# Designing a minibinder for a YbjN domain protein

The target is a YbjN domain-containing protein from Selenomonas, possibly a single domain of it. The binding site combines a helical face, neighboring strands and surrounding loops.

Target sequence: MPKKSKGVESNEKALKFQEFLMENNIDVFSTESVEDDYSTVIFRSRIEAKGQILPMAILIDTSIFTVIRTQIITGITEEKRSSLKDYLNELNTQYKIFKYYLRDDGTVYLDICLPFVDETFDSKMIQLMLSVLVQHLEAVYEDIMAHIWHKEK

Starting 84-residue minibinder: MASPEERLKRIIREFAEKNGVDAEKLIGAVMGEKRKEGIKRFAADAKKKGKKGEQLLIELLSQLAKLKKTDPELFEYAKSQLKK

Backbone model:
Amino acid sequence: MPKKSKGVESNEKALKFQEFLMENNIDVFSTESVEDDYSTVIFRSRIEAKGQILPMAILIDTSIFTVIRTQIITGITEEKRSSLKDYLNELNTQYKIFKYYLRDDGTVYLDICLPFVDETFDSKMIQLMLSVLVQHLEAVYEDIMAHIWHKEK
Amino acid sequence: MASPEERLKRIIREFAEKNGVDAEKLIGAVMGEKRKEGIKRFAADAKKKGKKGEQLLIELLSQLAKLKKTDPELFEYAKSQLKK
């Protein structure tokens, strides 16, 4: 049997990020440890773009990937799914680092995925990418909402 | 009243007791002279007890961060310990 135990791996990246938040007096995040195989820690907060307050989370686990996930809108009805998926595909072709997607529960998310290994983990890069995210949403949020409420032909 | 050092140690010991982990090793992970080594010792001991030591340490640090509003002197002392 493999000797690697599920869910026992240390999450040094999440510890580094928690220490970064404390050192820089950043108190807008709540933290949640998830009981899973990757020792995931979720740092939850909100972002503001164009006067809208959007839930956002930073997911740090033992993999090399850190995810910044923003909830764009909920309540997408079944009849709107096909047209919205086409629109999200168009958005995804326009940008290098943004992944828009619609989940089965009718929620649209926007992810940024950052690769780090332990020695390259950089809390300041996460902070920079949050700024990039806000600038992006400032530029596109109203157009996205206008598309979502556009009447079907 | 109790020094910031004593108050921080009390908070850490109470957290350790509540979570079934070694209090003195957790104090070393937060306040020790060689924190990286203290963290490894704490995590290894917690693992023997079936606990995810670094997640517990993150939870403890998030609780200490809340002191910024309720006990800023203790918050600054705790923050100074993390810089070791």

All structures here are computational predictions, and every outcome is calculated from the modelled interface rather than measured. Substitutions are always in the binder and are made on the current lead, initially the starting design.

## 1. Leu57→Tyr

What does Leu57→Tyr do in helix 4?

It is predicted to weaken binding. Leu57 rests against target Leu15, whereas the variant cannot be placed reliably on the target. Tyrosine may be too bulky or polar for this leucine pairing, and Leu57 stays.

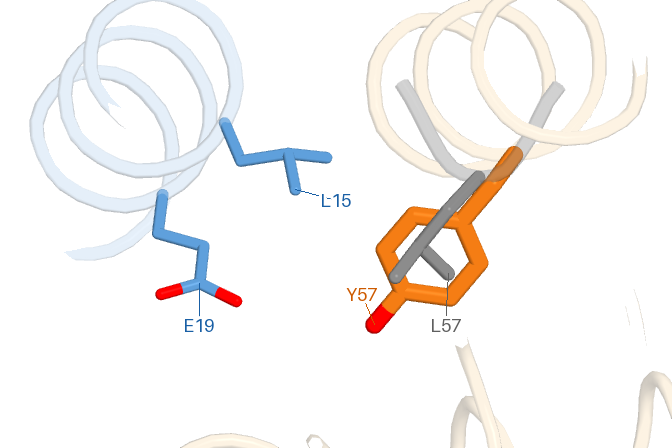
Leu57→Tyr is shown with the old side chain gray, the new one orange, and target Leu15 and Glu19 blue. The close-ups each come from a single predicted structure, whose polar contacts are dashed; some don't hold up in repeat predictions, and the text doesn't count them.

## 2. Arg35→Leu

How does Arg35→Leu fare in helix 3?

The predicted effect is negative. Arg35 forms a salt bridge with target Glu19, which uncharged leucine cannot make. That loss may be why the variant finds no dependable binding position.

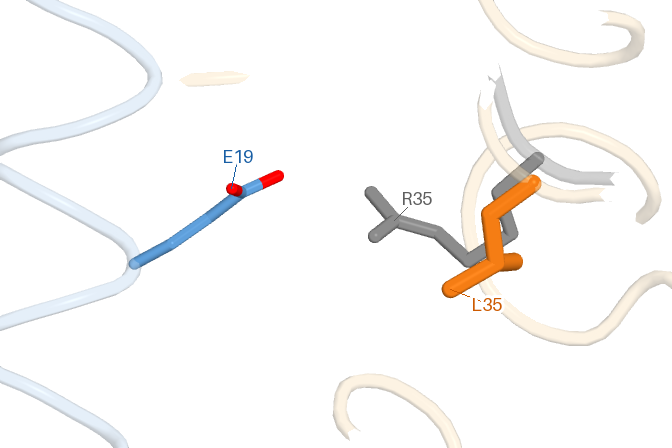
Arg35→Leu is shown beside target Glu19.

## 3. Leu61→Ile

What follows from Leu61→Ile in helix 4?

It is predicted to be neutral and is not kept. Leu61 touches target Gln18, and isoleucine also reaches Glu19 and Met22. Binder Ala65 gains contact with target Met22, but binder Ser62 loses its hydrogen bond and packing with target Thr31, perhaps cancelling the gains.

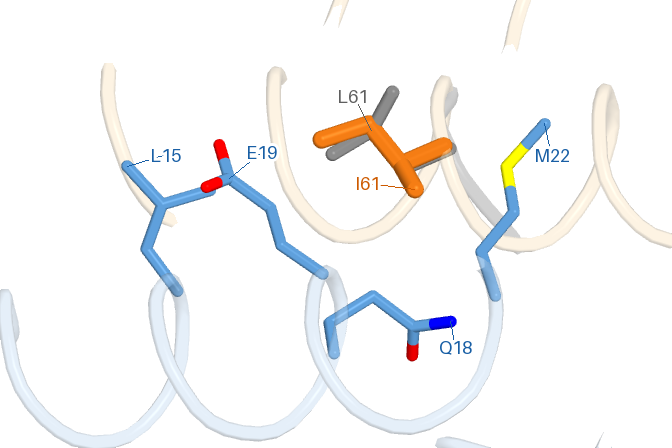
Leu61→Ile is shown with target Leu15, Gln18, Glu19 and Met22.

## 4. Arg35→Leu, Gln55→Asp and Leu61→Glu

What if Arg35→Leu comes with Gln55→Asp and Leu61→Glu in helix 4?

Predicted affinity decreases sharply, and no reliable complex emerges. In the current lead, Gln55 touches target Ser33 and hydrogen-bonds to the backbone of target Ser39 and Thr40. Removing the Arg35 salt bridge while placing a negative Glu61 near target Glu19 could be costly, but the individual effects cannot be separated.

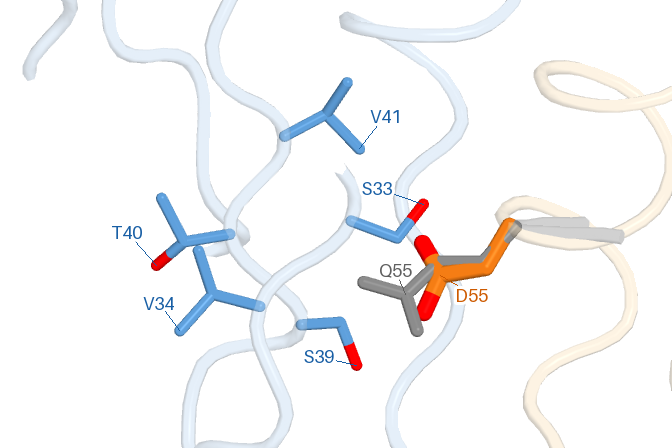
Gln55→Asp, with the variant laid onto the earlier design's pose, is shown near target Ser33, Ser39 and Thr40.

## 5. Leu61→Tyr

How does Leu61→Tyr compare with the starting design?

It is predicted to strengthen binding and becomes the current lead. Where leucine meets only target Gln18, tyrosine spans Leu15, Gln18, Glu19 and Met22. Binder Glu54 and Leu82 also gain packing, although Glu54 and Ser62 lose hydrogen bonds to target Asn11 and Thr31, respectively. The broad ring probably compensates by covering more of the target helix.

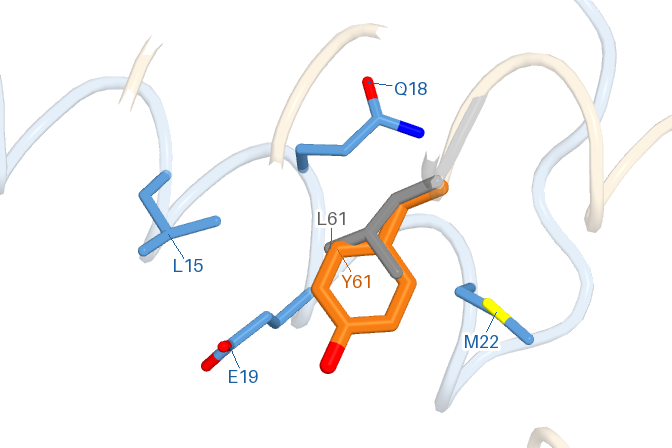
Leu61→Tyr is shown against target Leu15, Gln18, Glu19 and Met22.

## 6. Lys69→Tyr and Leu82→His

What comes of Lys69→Tyr in helix 4 with Leu82→His in helix 5?

The pair is predicted to be strongly deleterious, leaving the binder's placement uncertain. Lys69 has no lasting target contact, while Leu82 lies against target Glu19, Met22 and Glu23. Polar histidine may cover that methionine poorly, though Tyr69 could also contribute.

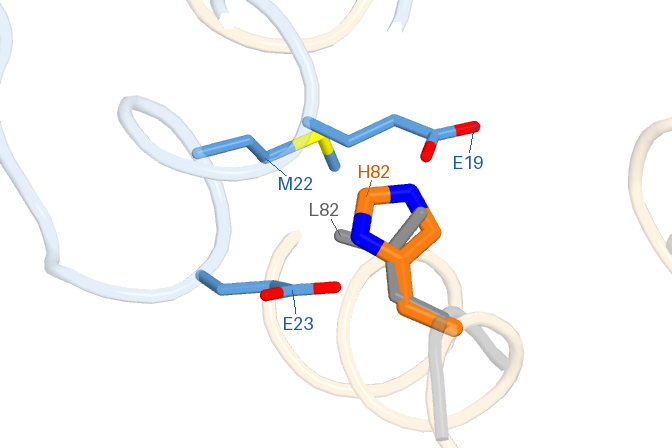
Leu82→His is shown with target Glu19, Met22 and Glu23.

## 7. Gln55→Tyr and Leu57→Trp

What happens when Gln55→Tyr and Leu57→Trp add aromatic rings to helix 4?

They are predicted to impair binding severely. Gln55 contacts target Ser33 and Ser39, and Leu57 meets target Leu15, but the variant yields no trustworthy arrangement. Crowding is a plausible cause, consistent with the earlier tyrosine at position 57.

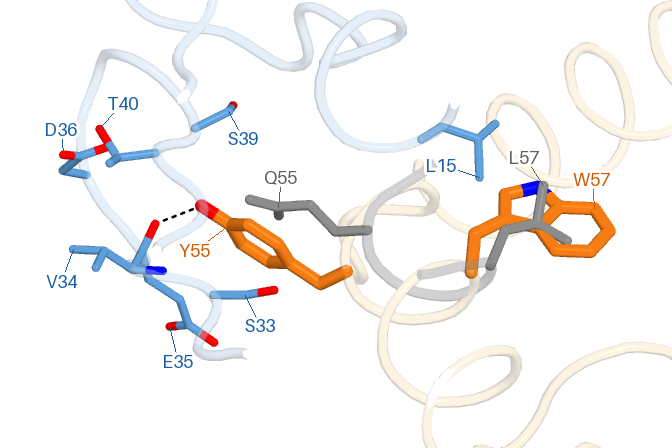
Gln55→Tyr and Leu57→Trp are shown near target Leu15, Ser33 and Ser39.

## 8. Ile58→Phe

What is the effect of Ile58→Phe in helix 4?

Predicted affinity decreases greatly. Ile58 nestles among target Ala14, Leu15, Gln18 and Val41, where helix meets strand. Phenylalanine is also hydrophobic, yet gives no convincing complex, suggesting that this recess selects for size and shape.

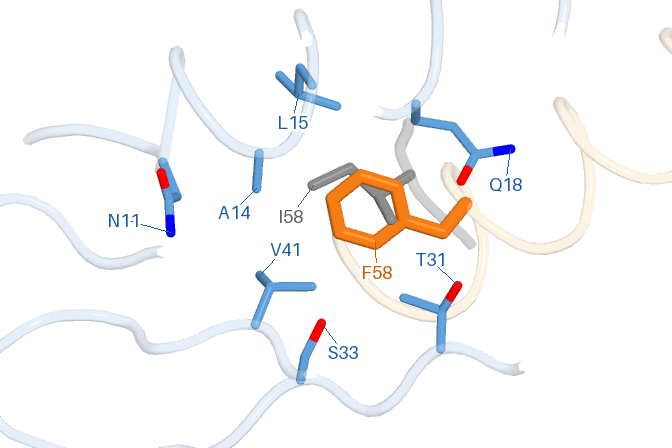
Ile58→Phe is shown among target Ala14, Leu15, Gln18 and Val41.

## 9. Lys52→Leu, Ala78→Met and Leu82→Val

How does the loop substitution Lys52→Leu fare with Ala78→Met and Leu82→Val in helix 5?

The predicted effect is strongly negative, and the variant's contacts are unresolved. Leucine cannot reproduce the Lys52 hydrogen bond to the backbone of target Asp36. Ala78 grazes target Met22 and Leu82 presses against it, so enlarging one and shortening the other may also disturb the fit.

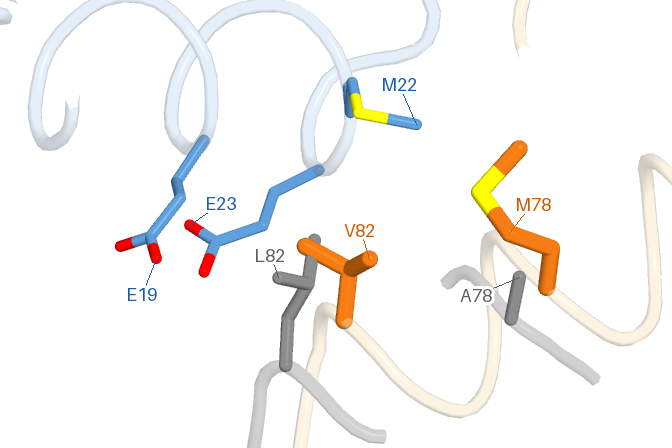
Leu82→Val and Ala78→Met are shown with target Glu19, Met22 and Glu23.

## 10. Lys51→Glu, Glu54→Ser and Ser62→Lys

What results from Lys51→Glu in the loop plus Glu54→Ser and Ser62→Lys in helix 4?

The variant is predicted to improve binding and becomes the current lead. Glu54 sits near the like charge of target Glu12. Serine plausibly relieves that repulsion while hydrogen-bonding with target Ser10 and Asn11. Lys62 bonds to the backbone of target Thr31, a residue Ser62 only brushes, and position 51 makes no steady contact either way. Together these changes appear to outweigh lost contacts from binder Tyr61 and Lys68 to target Gln18 and Asn25.

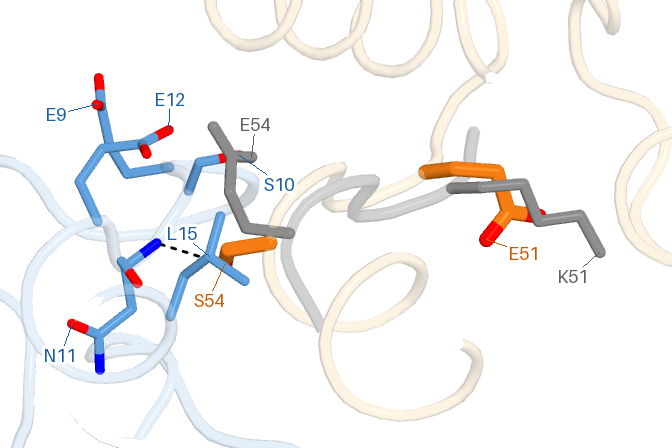
Glu54→Ser and Lys51→Glu are shown with target Ser10, Asn11 and Glu12.

## 11. Gly28→Glu, Lys47→Gln and Ala65→Gln

What do Gly28→Glu, Lys47→Gln and Ala65→Gln do across helices 2, 3 and 4?

They are predicted to be beneficial, and all carry forward. Unlike alanine, Gln65 engages the target steadily, lying against Met22 and hydrogen-bonding to Gln18 and the Ile26 backbone. Position 28 stays off the interface, position 47 gives up a salt bridge with target Glu9, and binder Lys52 and Lys62 lose hydrogen bonds. The reach of Gln65 may explain the gain, but no variant isolates it.

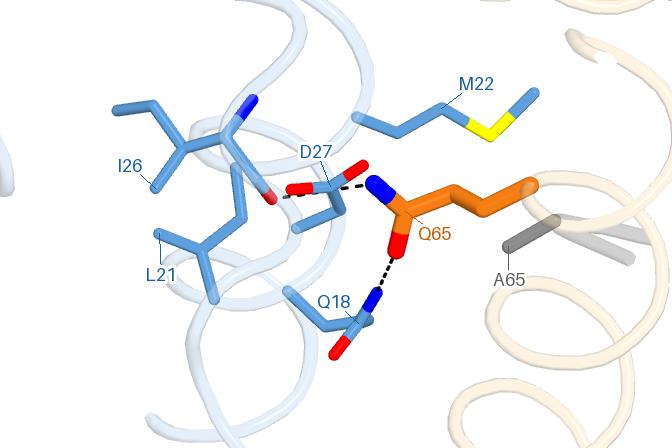
Ala65→Gln is shown with target Gln18, Met22 and Ile26.

## 12. Arg35→Lys

How does the current lead respond to Arg35→Lys in helix 3?

The substitution is predicted to weaken binding greatly. Lysine keeps the salt bridge with target Glu19, and the only contact lost is between binder Tyr61 and target Gln18. The contacts do not explain so large an effect.

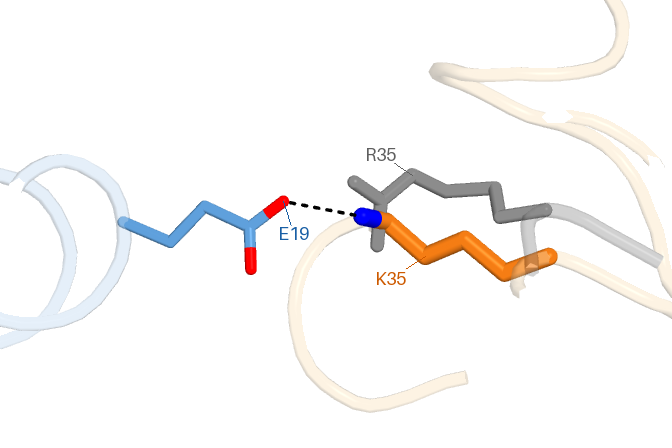
Arg35→Lys is shown beside target Glu19.

## 13. Ile58→Asn, Lys62→Arg and Leu64→Arg

What happens with Ile58→Asn, Lys62→Arg and Leu64→Arg, all in helix 4?

Predicted affinity decreases steeply, with no credible docked structure. In the current lead, Ile58 fills the recess by target Val41, Lys62 touches target Thr31, and Leu64 covers target Met22. Putting polar or charged groups at the hydrophobic positions seems a likelier cause than exchanging lysine for arginine.

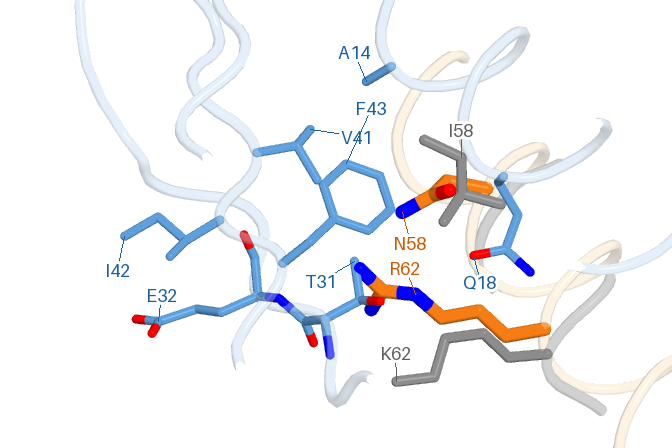
Ile58→Asn and Lys62→Arg, with the variant laid onto the earlier design's pose, are shown near target Ala14, Gln18, Thr31 and Val41.

## 14. Gln55→Asp and Lys68→Arg

What do Gln55→Asp and Lys68→Arg do toward opposite ends of helix 4?

Predicted affinity increases, making this variant the current lead. Asp55 hydrogen-bonds to target Ser33, which glutamine merely rests against. Arg68 lies along target Asn25 and bonds to its backbone, where lysine makes only glancing contact. Either bond could account for the gain. Asp55 also appears in variant 4, whose loss therefore more likely stems from its other substitutions or its different background.

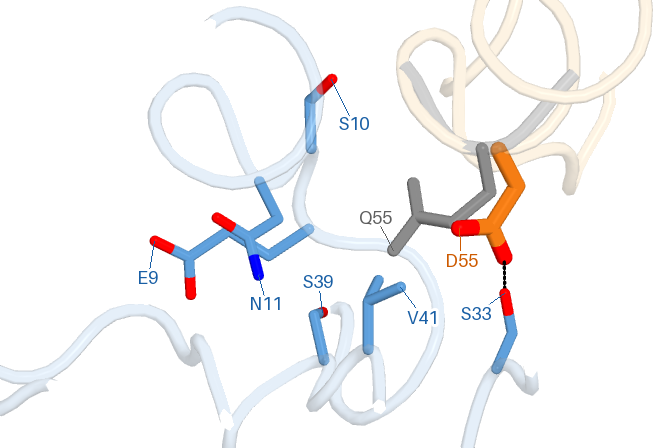
Gln55→Asp is shown near target Ser33, Ser39 and Val41.

## 15. Ile39→Leu, Asp55→Leu and Leu82→Phe

How do Ile39→Leu, Asp55→Leu and Leu82→Phe fare in helices 3, 4 and 5?

They are predicted to be strongly deleterious. Leu39 keeps contact with target Leu15 and adds Glu12, while Phe82 touches the same residues as leucine. Leu55 trades the hydrogen bond to target Ser33 for packing. Binder Lys62 loses its bond to the backbone of target Phe29, although binder Lys52 gains one to target Ser39. The lost bonds may matter, but they explain the drop only partly.

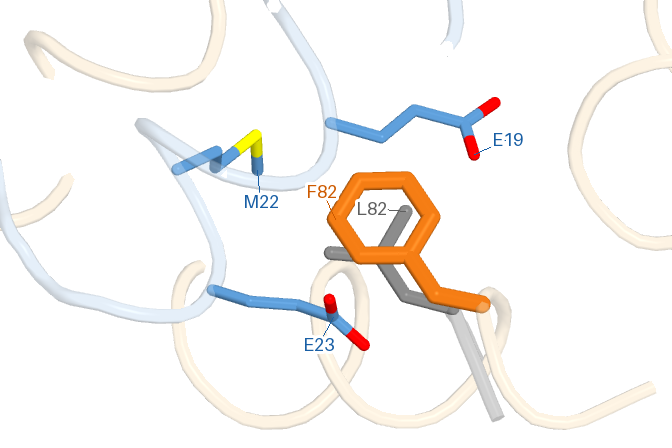
Leu82→Phe is shown with target Glu19, Met22 and Glu23.

## 16. Lys52→Ser

What does Lys52→Ser do in the loop before helix 4?

It is predicted to be neutral, so lysine stays. Serine keeps contact with target Val8 but no longer touches Ser39 or bonds to the Gly7 and Val34 backbones. Those interactions may add little, perhaps because water competes for them.

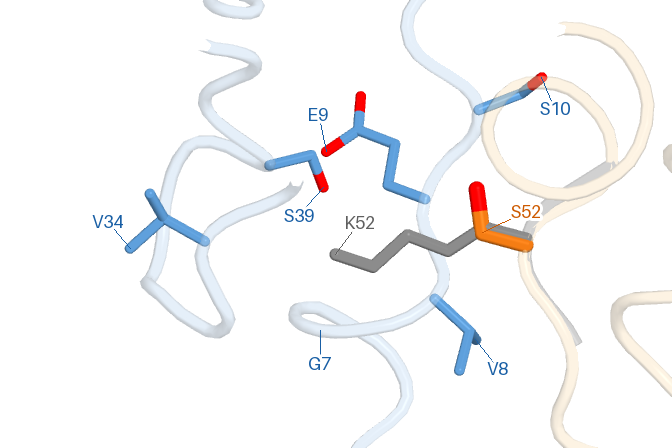
Lys52→Ser is shown with target Gly7, Val8, Val34 and Ser39.

## The final design

The best design is variant 14, predicted to bind far more strongly than the start. It carries Gly28→Glu, Lys47→Gln, Lys51→Glu, Glu54→Ser, Gln55→Asp, Leu61→Tyr, Ser62→Lys, Ala65→Gln and Lys68→Arg.

Final sequence: MASPEERLKRIIREFAEKNGVDAEKLIEAVMGEKRKEGIKRFAADAQKKGEKGSDLLIELYKQLQKLRKTDPELFEYAKSQLKK

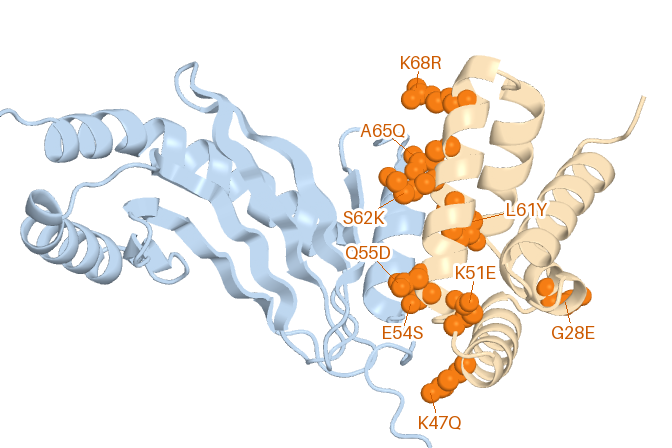
The final complex is shown with the target pale blue, the binder pale orange, and side chains that differ from the start as orange spheres.

## What this target wants from a binder

The predictions favor a hydrophobic core built around binder helix 4. Binder Ile39, Leu57 and Ile58 cover target Leu15, while binder Leu64, Phe75, Leu82 and the long side chain of Lys79 surround target Met22. A tyrosine at binder position 61 links the two patches.

Around that core, they favor arginine at 35 opposite target Glu19, small polar side chains at 54 and 55, and long hydrogen-bond donors at 62, 65 and 68 that reach the target backbone. Except for Arg35, these polar preferences rest on combined substitutions.

The predictions argue against aromatic rings at 57 or 58 and against replacing Arg35, even with lysine. More tentatively, they disfavor a negative charge near target Glu12, polar side chains at binder positions 58 and 64, and replacing binder Leu82.